The starting design is a nanobody aimed at a DUF6980 domain-containing protein from Actinomycetes. Residues are numbered sequentially along each chain, not by an antibody scheme.

Target: MSDQCCESMAFHLTWHCDLHEDPFDCPGALVEFIPKFQEYGLIVHDGGTSVIGIAFCPWCGSRLPDSQRDRWFEELDRRGIEPGGDDVPAEFEDDRWLQA

Starting nanobody: QVQLQESGGGLVQPGGSLRLSCAASGFTLIYYDWRWYRQAPGEEREFVAFISSGPGNTNYADSVKGRFTISRDNGKNTLYLQMNSLKPEDTAVYFCVAFDRYANASWGQGTQVTVSS

Folding the sequences together gives this model.
């Protein structure tokens, strides 16, 4: 909880509206962190699940971790496993796949 | 509510060209990662082409580099695969796939491409 770069980031990552389970349906939700990609992104409320990755915190200016999204796809491709398919190993559903 | 519909497949002679289309609805195409896959009878589905979200970085399977081009038309919310210099080994059902920010896949139904003399 307190591992964020600043209080504003911590607040916005934990904020949710009471009316919706999915933050993409909450008009006030601004940012999300995706553990399996270690990625911070701005939520785009376009009716889908769109996120624009960001490199710096918009409040404190600290550099954020680089997204591991490309590595995630590359690793599955290397193993011959279809991304988004039924054969994706369970450790790829969160940050466990990052452990060497 | 993401829906994908491929079209443009058919029968073509070796050396010919086809352009596959993938019409998308229910979301804004530029915020998703996209792939084309293909599957020949009795084979596993294989990667063909990739275009990333945003400005759009592309990548291709070695077997199609220089012959196939992935592109998109944001105004029509449509993904394309231009296939040139087609060979019999390109015969397959071709699928478009959208990956959301969690890499959840939404698949089209596929379109058949047959390359034969």

The binder's CDR3 lies across the target, with R101 pairing with target E32, and F99 and A103 resting on target F73. Binder D33, R35 and R45 form salt bridges with target R69, D77 and E82, respectively. All structures and outcomes here are computed, with no experiment behind them. Each variant is compared with the template, the best design so far.

## Position 105

With A105P, is binding tightened or loosened? Seemingly neither, in the prediction. Proline rests on target G84 just as alanine does, so this CDR3 site appears to accept a more rigid residue. The template is unchanged.

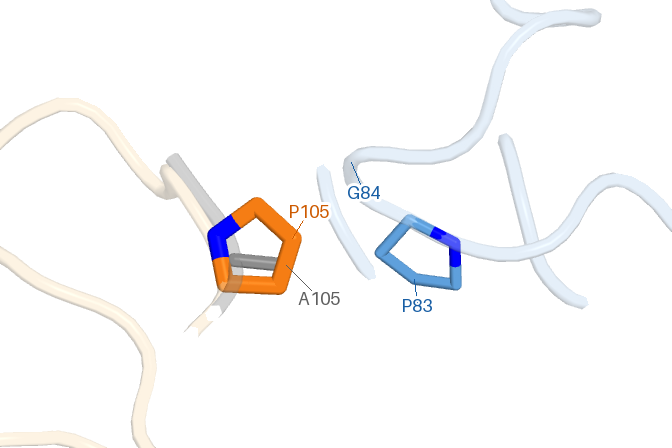
A105P near target P83 and G84, with the old side chain gray, the new one orange and target residues blue. These views use one predicted model apiece and draw its polar contacts as dashes; the text follows the consensus of the predictions, so the two can differ.

## Positions 57, 99 and 105

Is N57G+F99Y+A105P tolerated without loss of affinity? Yes, and predicted affinity even improves. Binder Y99 keeps the aromatic packing on target F73 and P83, and its backbone gains a hydrogen bond to target R69. Position 57 has no lasting contact either way. Since A105P alone is neutral, the other swaps or the combination probably matter. All three enter the template.

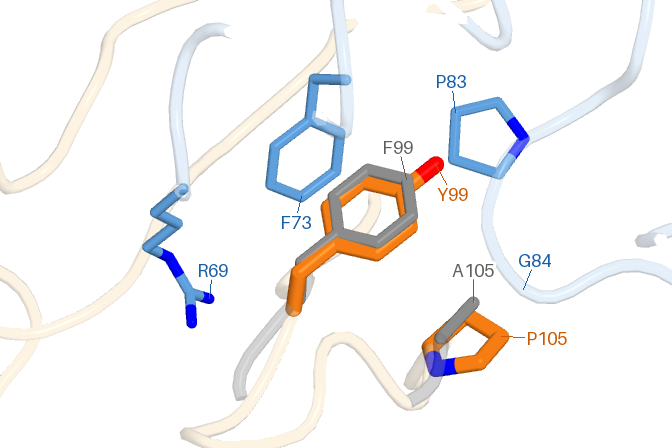
F99Y and A105P with target R69, F73, P83 and G84.

## Positions 32 and 33

Any binding penalty from Y32V+D33G? None is predicted, and no bonus either. Valine gives up hydrogen bonds to target T49, and glycine gives up the salt bridge to target R69. Relief from repulsion by target D70, and a new backbone bond between binder R101 and target T49, may compensate. Neither swap is kept.

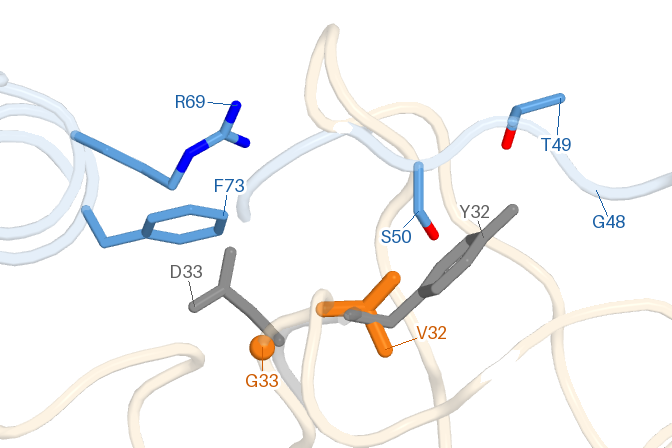
Y32V and D33G with target T49, S50, R69 and F73.

## Position 26

Does G26T tighten or loosen binding? Neither, by the look of the prediction. Both residues only graze target D46 at the edge of the interface, and binder T28 loses its backbone bond to that aspartate at no evident cost. The template stays.

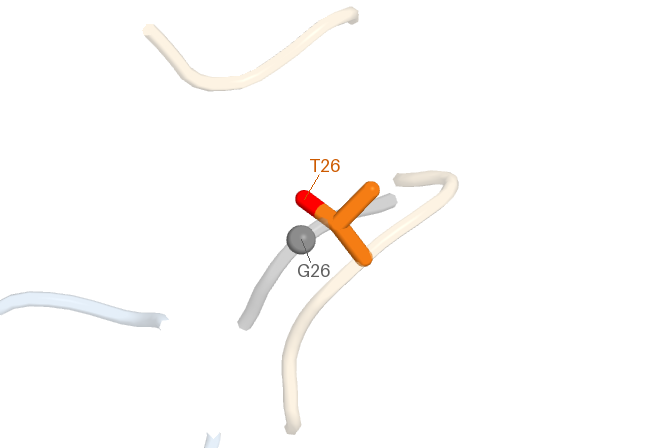
G26T, with no target residue close enough to be drawn.

## Positions 35, 52 and 99

Is R35L+S52N+Y99R tolerated? No, much predicted affinity is lost. Leucine drops the salt bridge to target D77, asparagine drops the hydrogen bond to target D70, and arginine still meets target F73 but leaves P83. Any of these losses could contribute, and the variant is set aside.

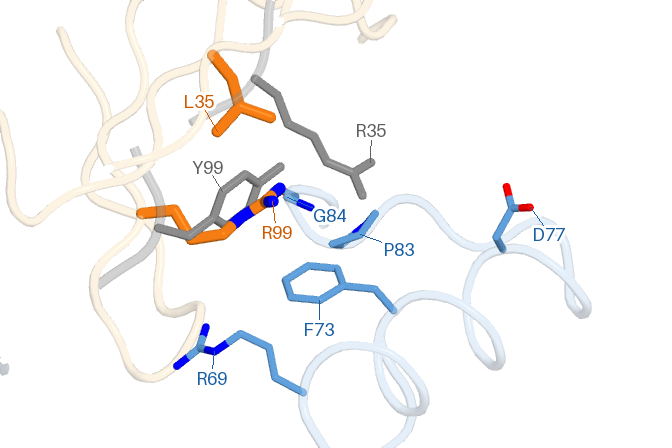
Y99R and R35L with target R69, F73, D77 and P83.

## Positions 26 and 30

Any penalty from G26Q+I30R? None; it's a predicted bonus. Glutamine only brushes target D46, and position 30 makes no steady contact before or after, so direct contacts do not explain the gain. Elsewhere, binder F27 settles on target G48, and binder D100 and R101 engage target T49, perhaps reflecting a small loop adjustment. Both swaps join the template.

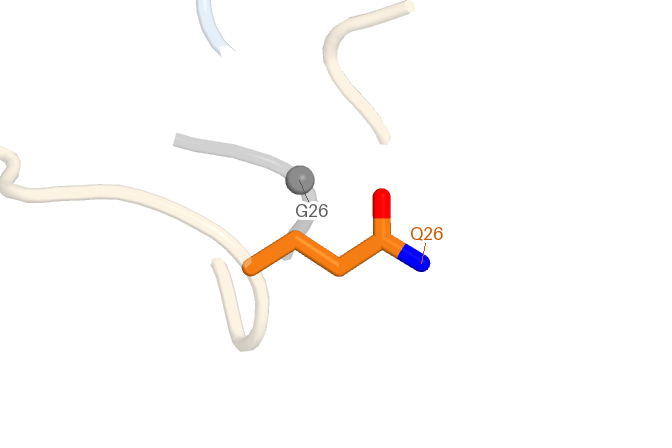
G26Q, with no target residue near enough to be shown.

## Positions 50, 52 and 101

With F50Y+S52N+R101Y, is binding tightened or loosened? Loosened, according to the prediction. Binder Y101 hydrogen-bonds to target E39 but cannot reproduce arginine's salt bridges to target D22 and E32. Binder Y50 leaves target F73, while N52 keeps the bond to target D70. The pose also shifts, making blame hard to assign. The template stands.

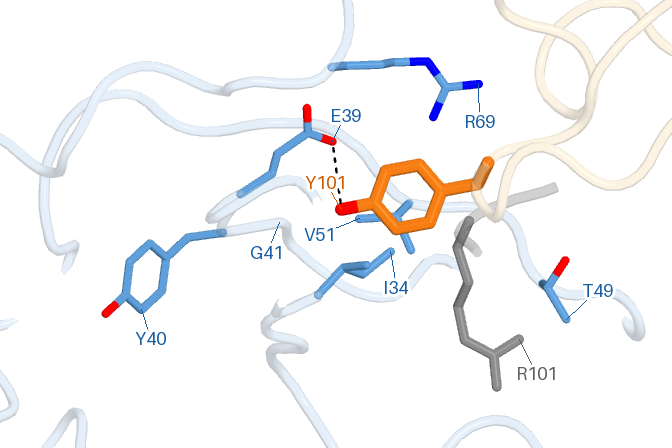
R101Y with target I34, E39, T49, V51 and R69.

## Position 59

Is N59S tolerated without loss of affinity? Yes, and computed affinity rises. The asparagine lies at the fringe of target D77, and the shorter serine has no regular target contact, so the contacts offer no clear reason. N59S is carried into the template.

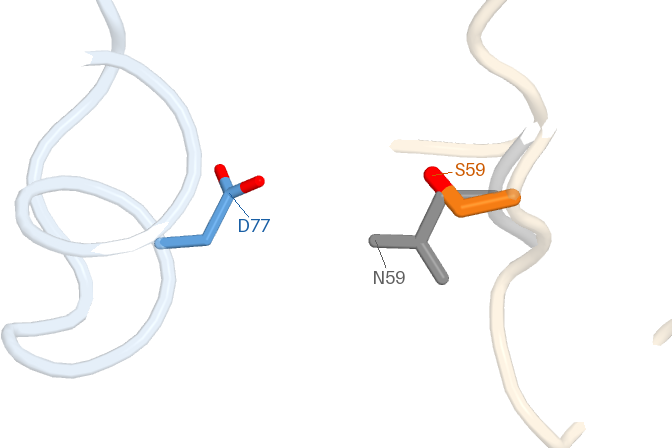
N59S beside target D77.

## Position 27

Any binding penalty from F27S? Yes, a penalty is predicted. Phenylalanine only skims target D46 and G48, yet with serine, binder Y32 stops packing on target T49. The ring may help by supporting the shape of CDR1, so the effect could be indirect. The template keeps F27.

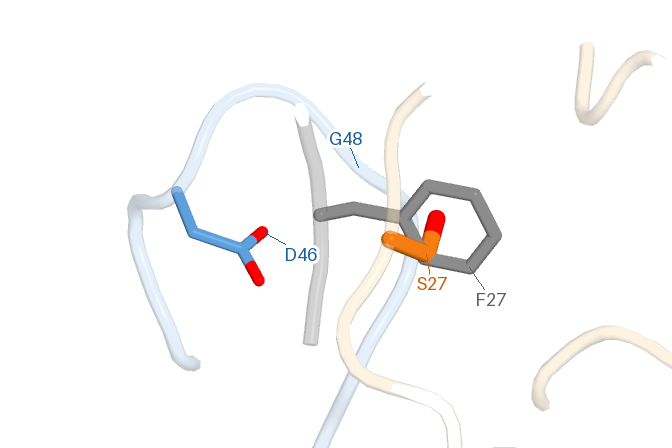
F27S near target D46 and G48.

## Positions 27, 52 and 55

Does F27S+S52R+P55Y tighten or loosen binding? It loosens it, as modelled. Binder R52 turns serine's hydrogen bond with target D70 into a salt bridge, while Y55 finds no stable partner. F27S is unfavorable alone and may account for the decline; the new charge pair does not rescue it. Nothing is carried forward.

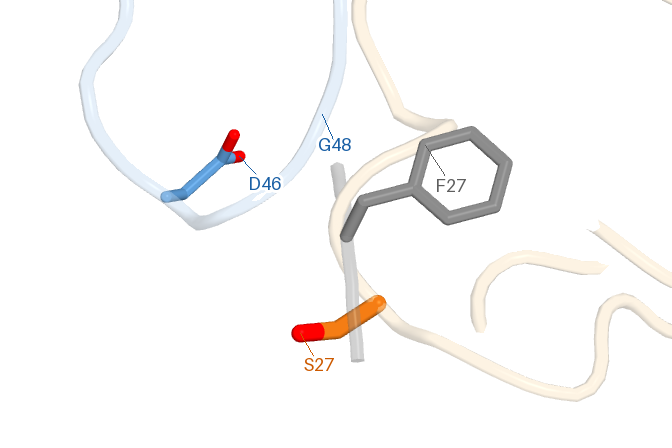
F27S with target D46 and G48.

## Position 103

Is A103V tolerated? No, predicted affinity falls sharply. Alanine sits against target W72 and F73, and valine also reaches target F37 and P83. However, binder R101 loses its salt bridge to target D22, and binder T28 its backbone bond to target D46. The branched side chain probably crowds a snug site and disturbs the fit. Alanine stays.

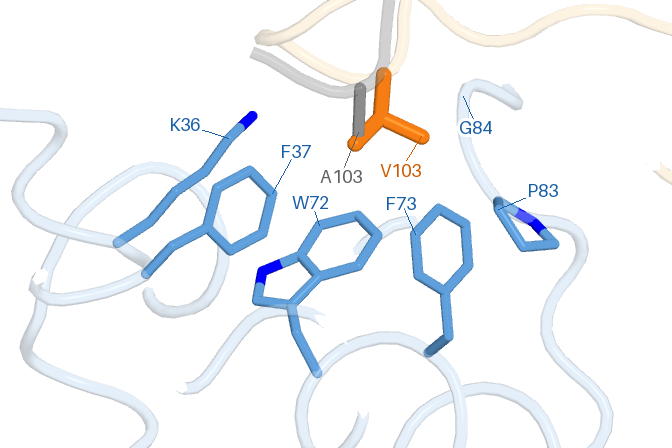
A103V among target F37, W72, F73 and P83.

## Position 101

Any penalty from R101I? Yes, a large one is predicted. Isoleucine still lies against target F24, I34 and V51 and keeps backbone bonds to target T49 and R69, but the salt bridges to target D22 and E32 disappear. Hydrophobic packing alone seems insufficient here. The template retains arginine.

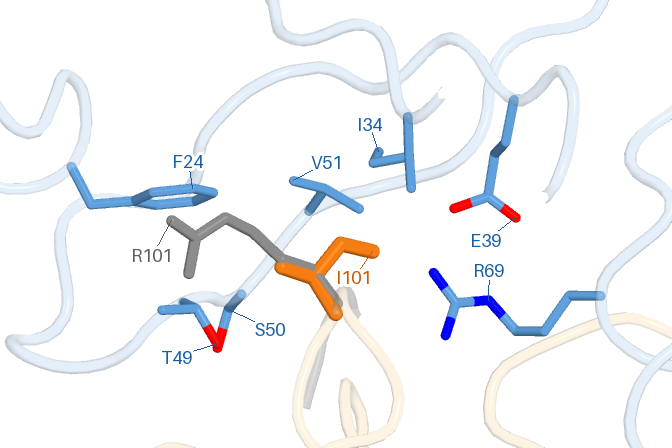
R101I with target F24, I34, T49, V51 and R69.

## Positions 53 and 101

With S53H+R101L, is binding tightened or loosened? Greatly loosened, by the look of the model. Histidine adds packing on target R69. Leucine, like isoleucine, covers the hydrophobic patch but leaves target D22 and E32 without their arginine partner. That shared loss is the likely cause, though S53H is not tested alone. Both swaps are dropped.

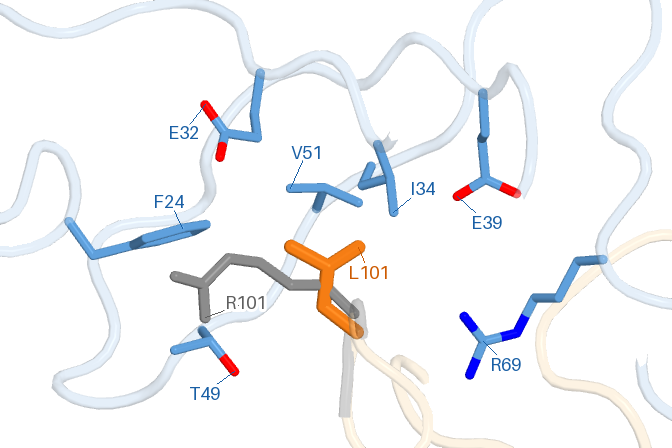
R101L with target F24, E32, I34 and V51.

## Position 35

Is R35Y tolerated without loss of affinity? No, the predicted loss is large. Tyrosine packs on target F73 but gives up the salt bridge to target D77 and the contact with P83. As with the earlier leucine, an uncharged side chain appears unable to stand in for arginine. R35 remains.

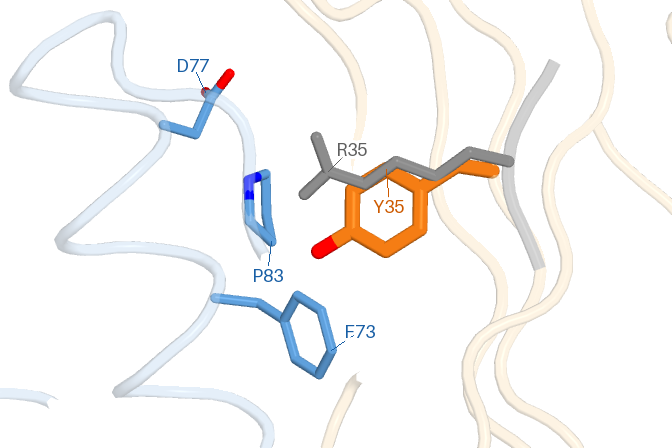
R35Y with target F73, D77 and P83.

## Positions 27, 52 and 59

Any binding penalty from F27S+S52R+S59N? Yes, a heavy one in the prediction. The pose shifts, and binder R52 pairs with target E74 in place of serine's bond to D70. Binder positions 27 and 59 make no steady contact, but F27S is costly alone and S59N undoes a favorable swap, so arginine need not be the culprit. The template is unchanged.

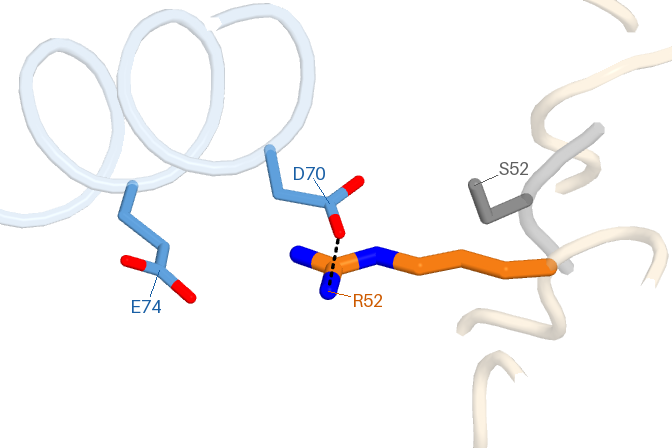
S52R with target D70 and E74.

## Positions 31 and 56

Does Y31T+G56D tighten or loosen binding? It loosens predicted binding considerably. Threonine scarcely reaches target I52, on which tyrosine packs. Aspartate loses glycine's backbone bond to target D70, possibly because the like charges repel. Binder Y32 also loses contacts with target T49. The swaps' effects cannot be separated, and neither is kept.

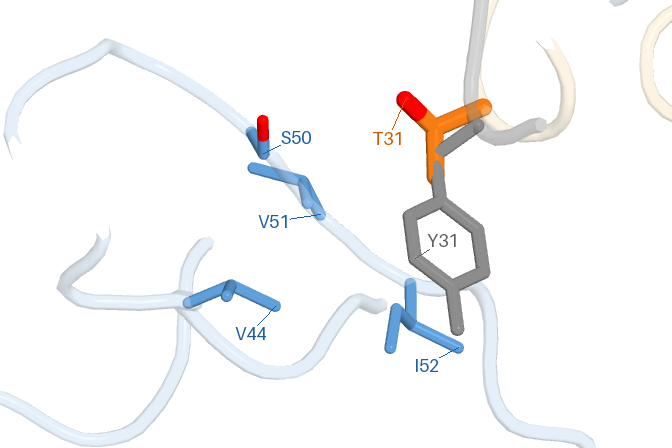
Y31T with target V44, S50, V51 and I52.

## The resulting design

The best design carries G26Q+I30R+N57G+N59S+F99Y+A105P. It is predicted to bind far better than the start, with a confidently modelled interface.

Final nanobody: QVQLQESGGGLVQPGGSLRLSCAASQFTLRYYDWRWYRQAPGEEREFVAFISSGPGGTSYADSVKGRFTISRDNGKNTLYLQMNSLKPEDTAVYFCVAYDRYANPSWGQGTQVTVSS

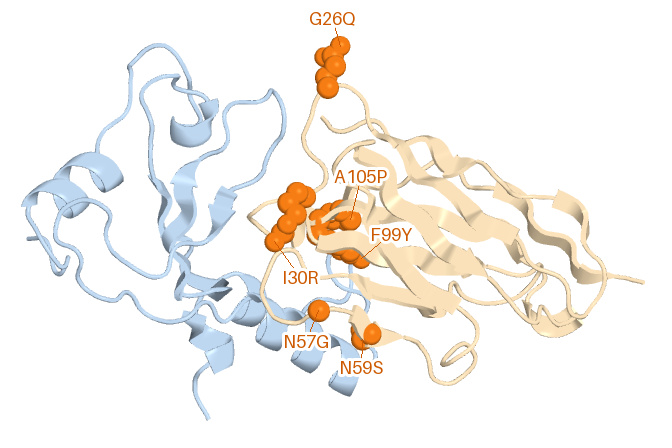
The final complex, with the target pale blue, the binder pale orange and side chains that differ from the start as orange spheres.

## What this target wants

The predictions favor arginine at binder position 101, where a long side chain crosses target F24, I34 and V51 and brings a positive charge to target D22 and E32. They also favor arginine at binder 35, facing target D77, and a small alanine at binder 103, against target W72 and F73. Phenylalanine is preferred to serine at binder 27, and serine to asparagine at binder 59, although neither site makes much direct contact.

Evidence from combined swaps is less certain, but supports keeping an aromatic at binder 99 over target F73 and P83, tyrosine at binder 31 on target I52, and binder S52 and G56 beside target D70. Binder positions 26 and 105 allow some variety, as do 32 and 33 when changed together.

The predictions argue against uncharged replacements for binder R35 or R101, extra bulk at 103 and, more tentatively, an acidic residue facing target D70. Added packing does not appear to repay a lost salt bridge at either arginine.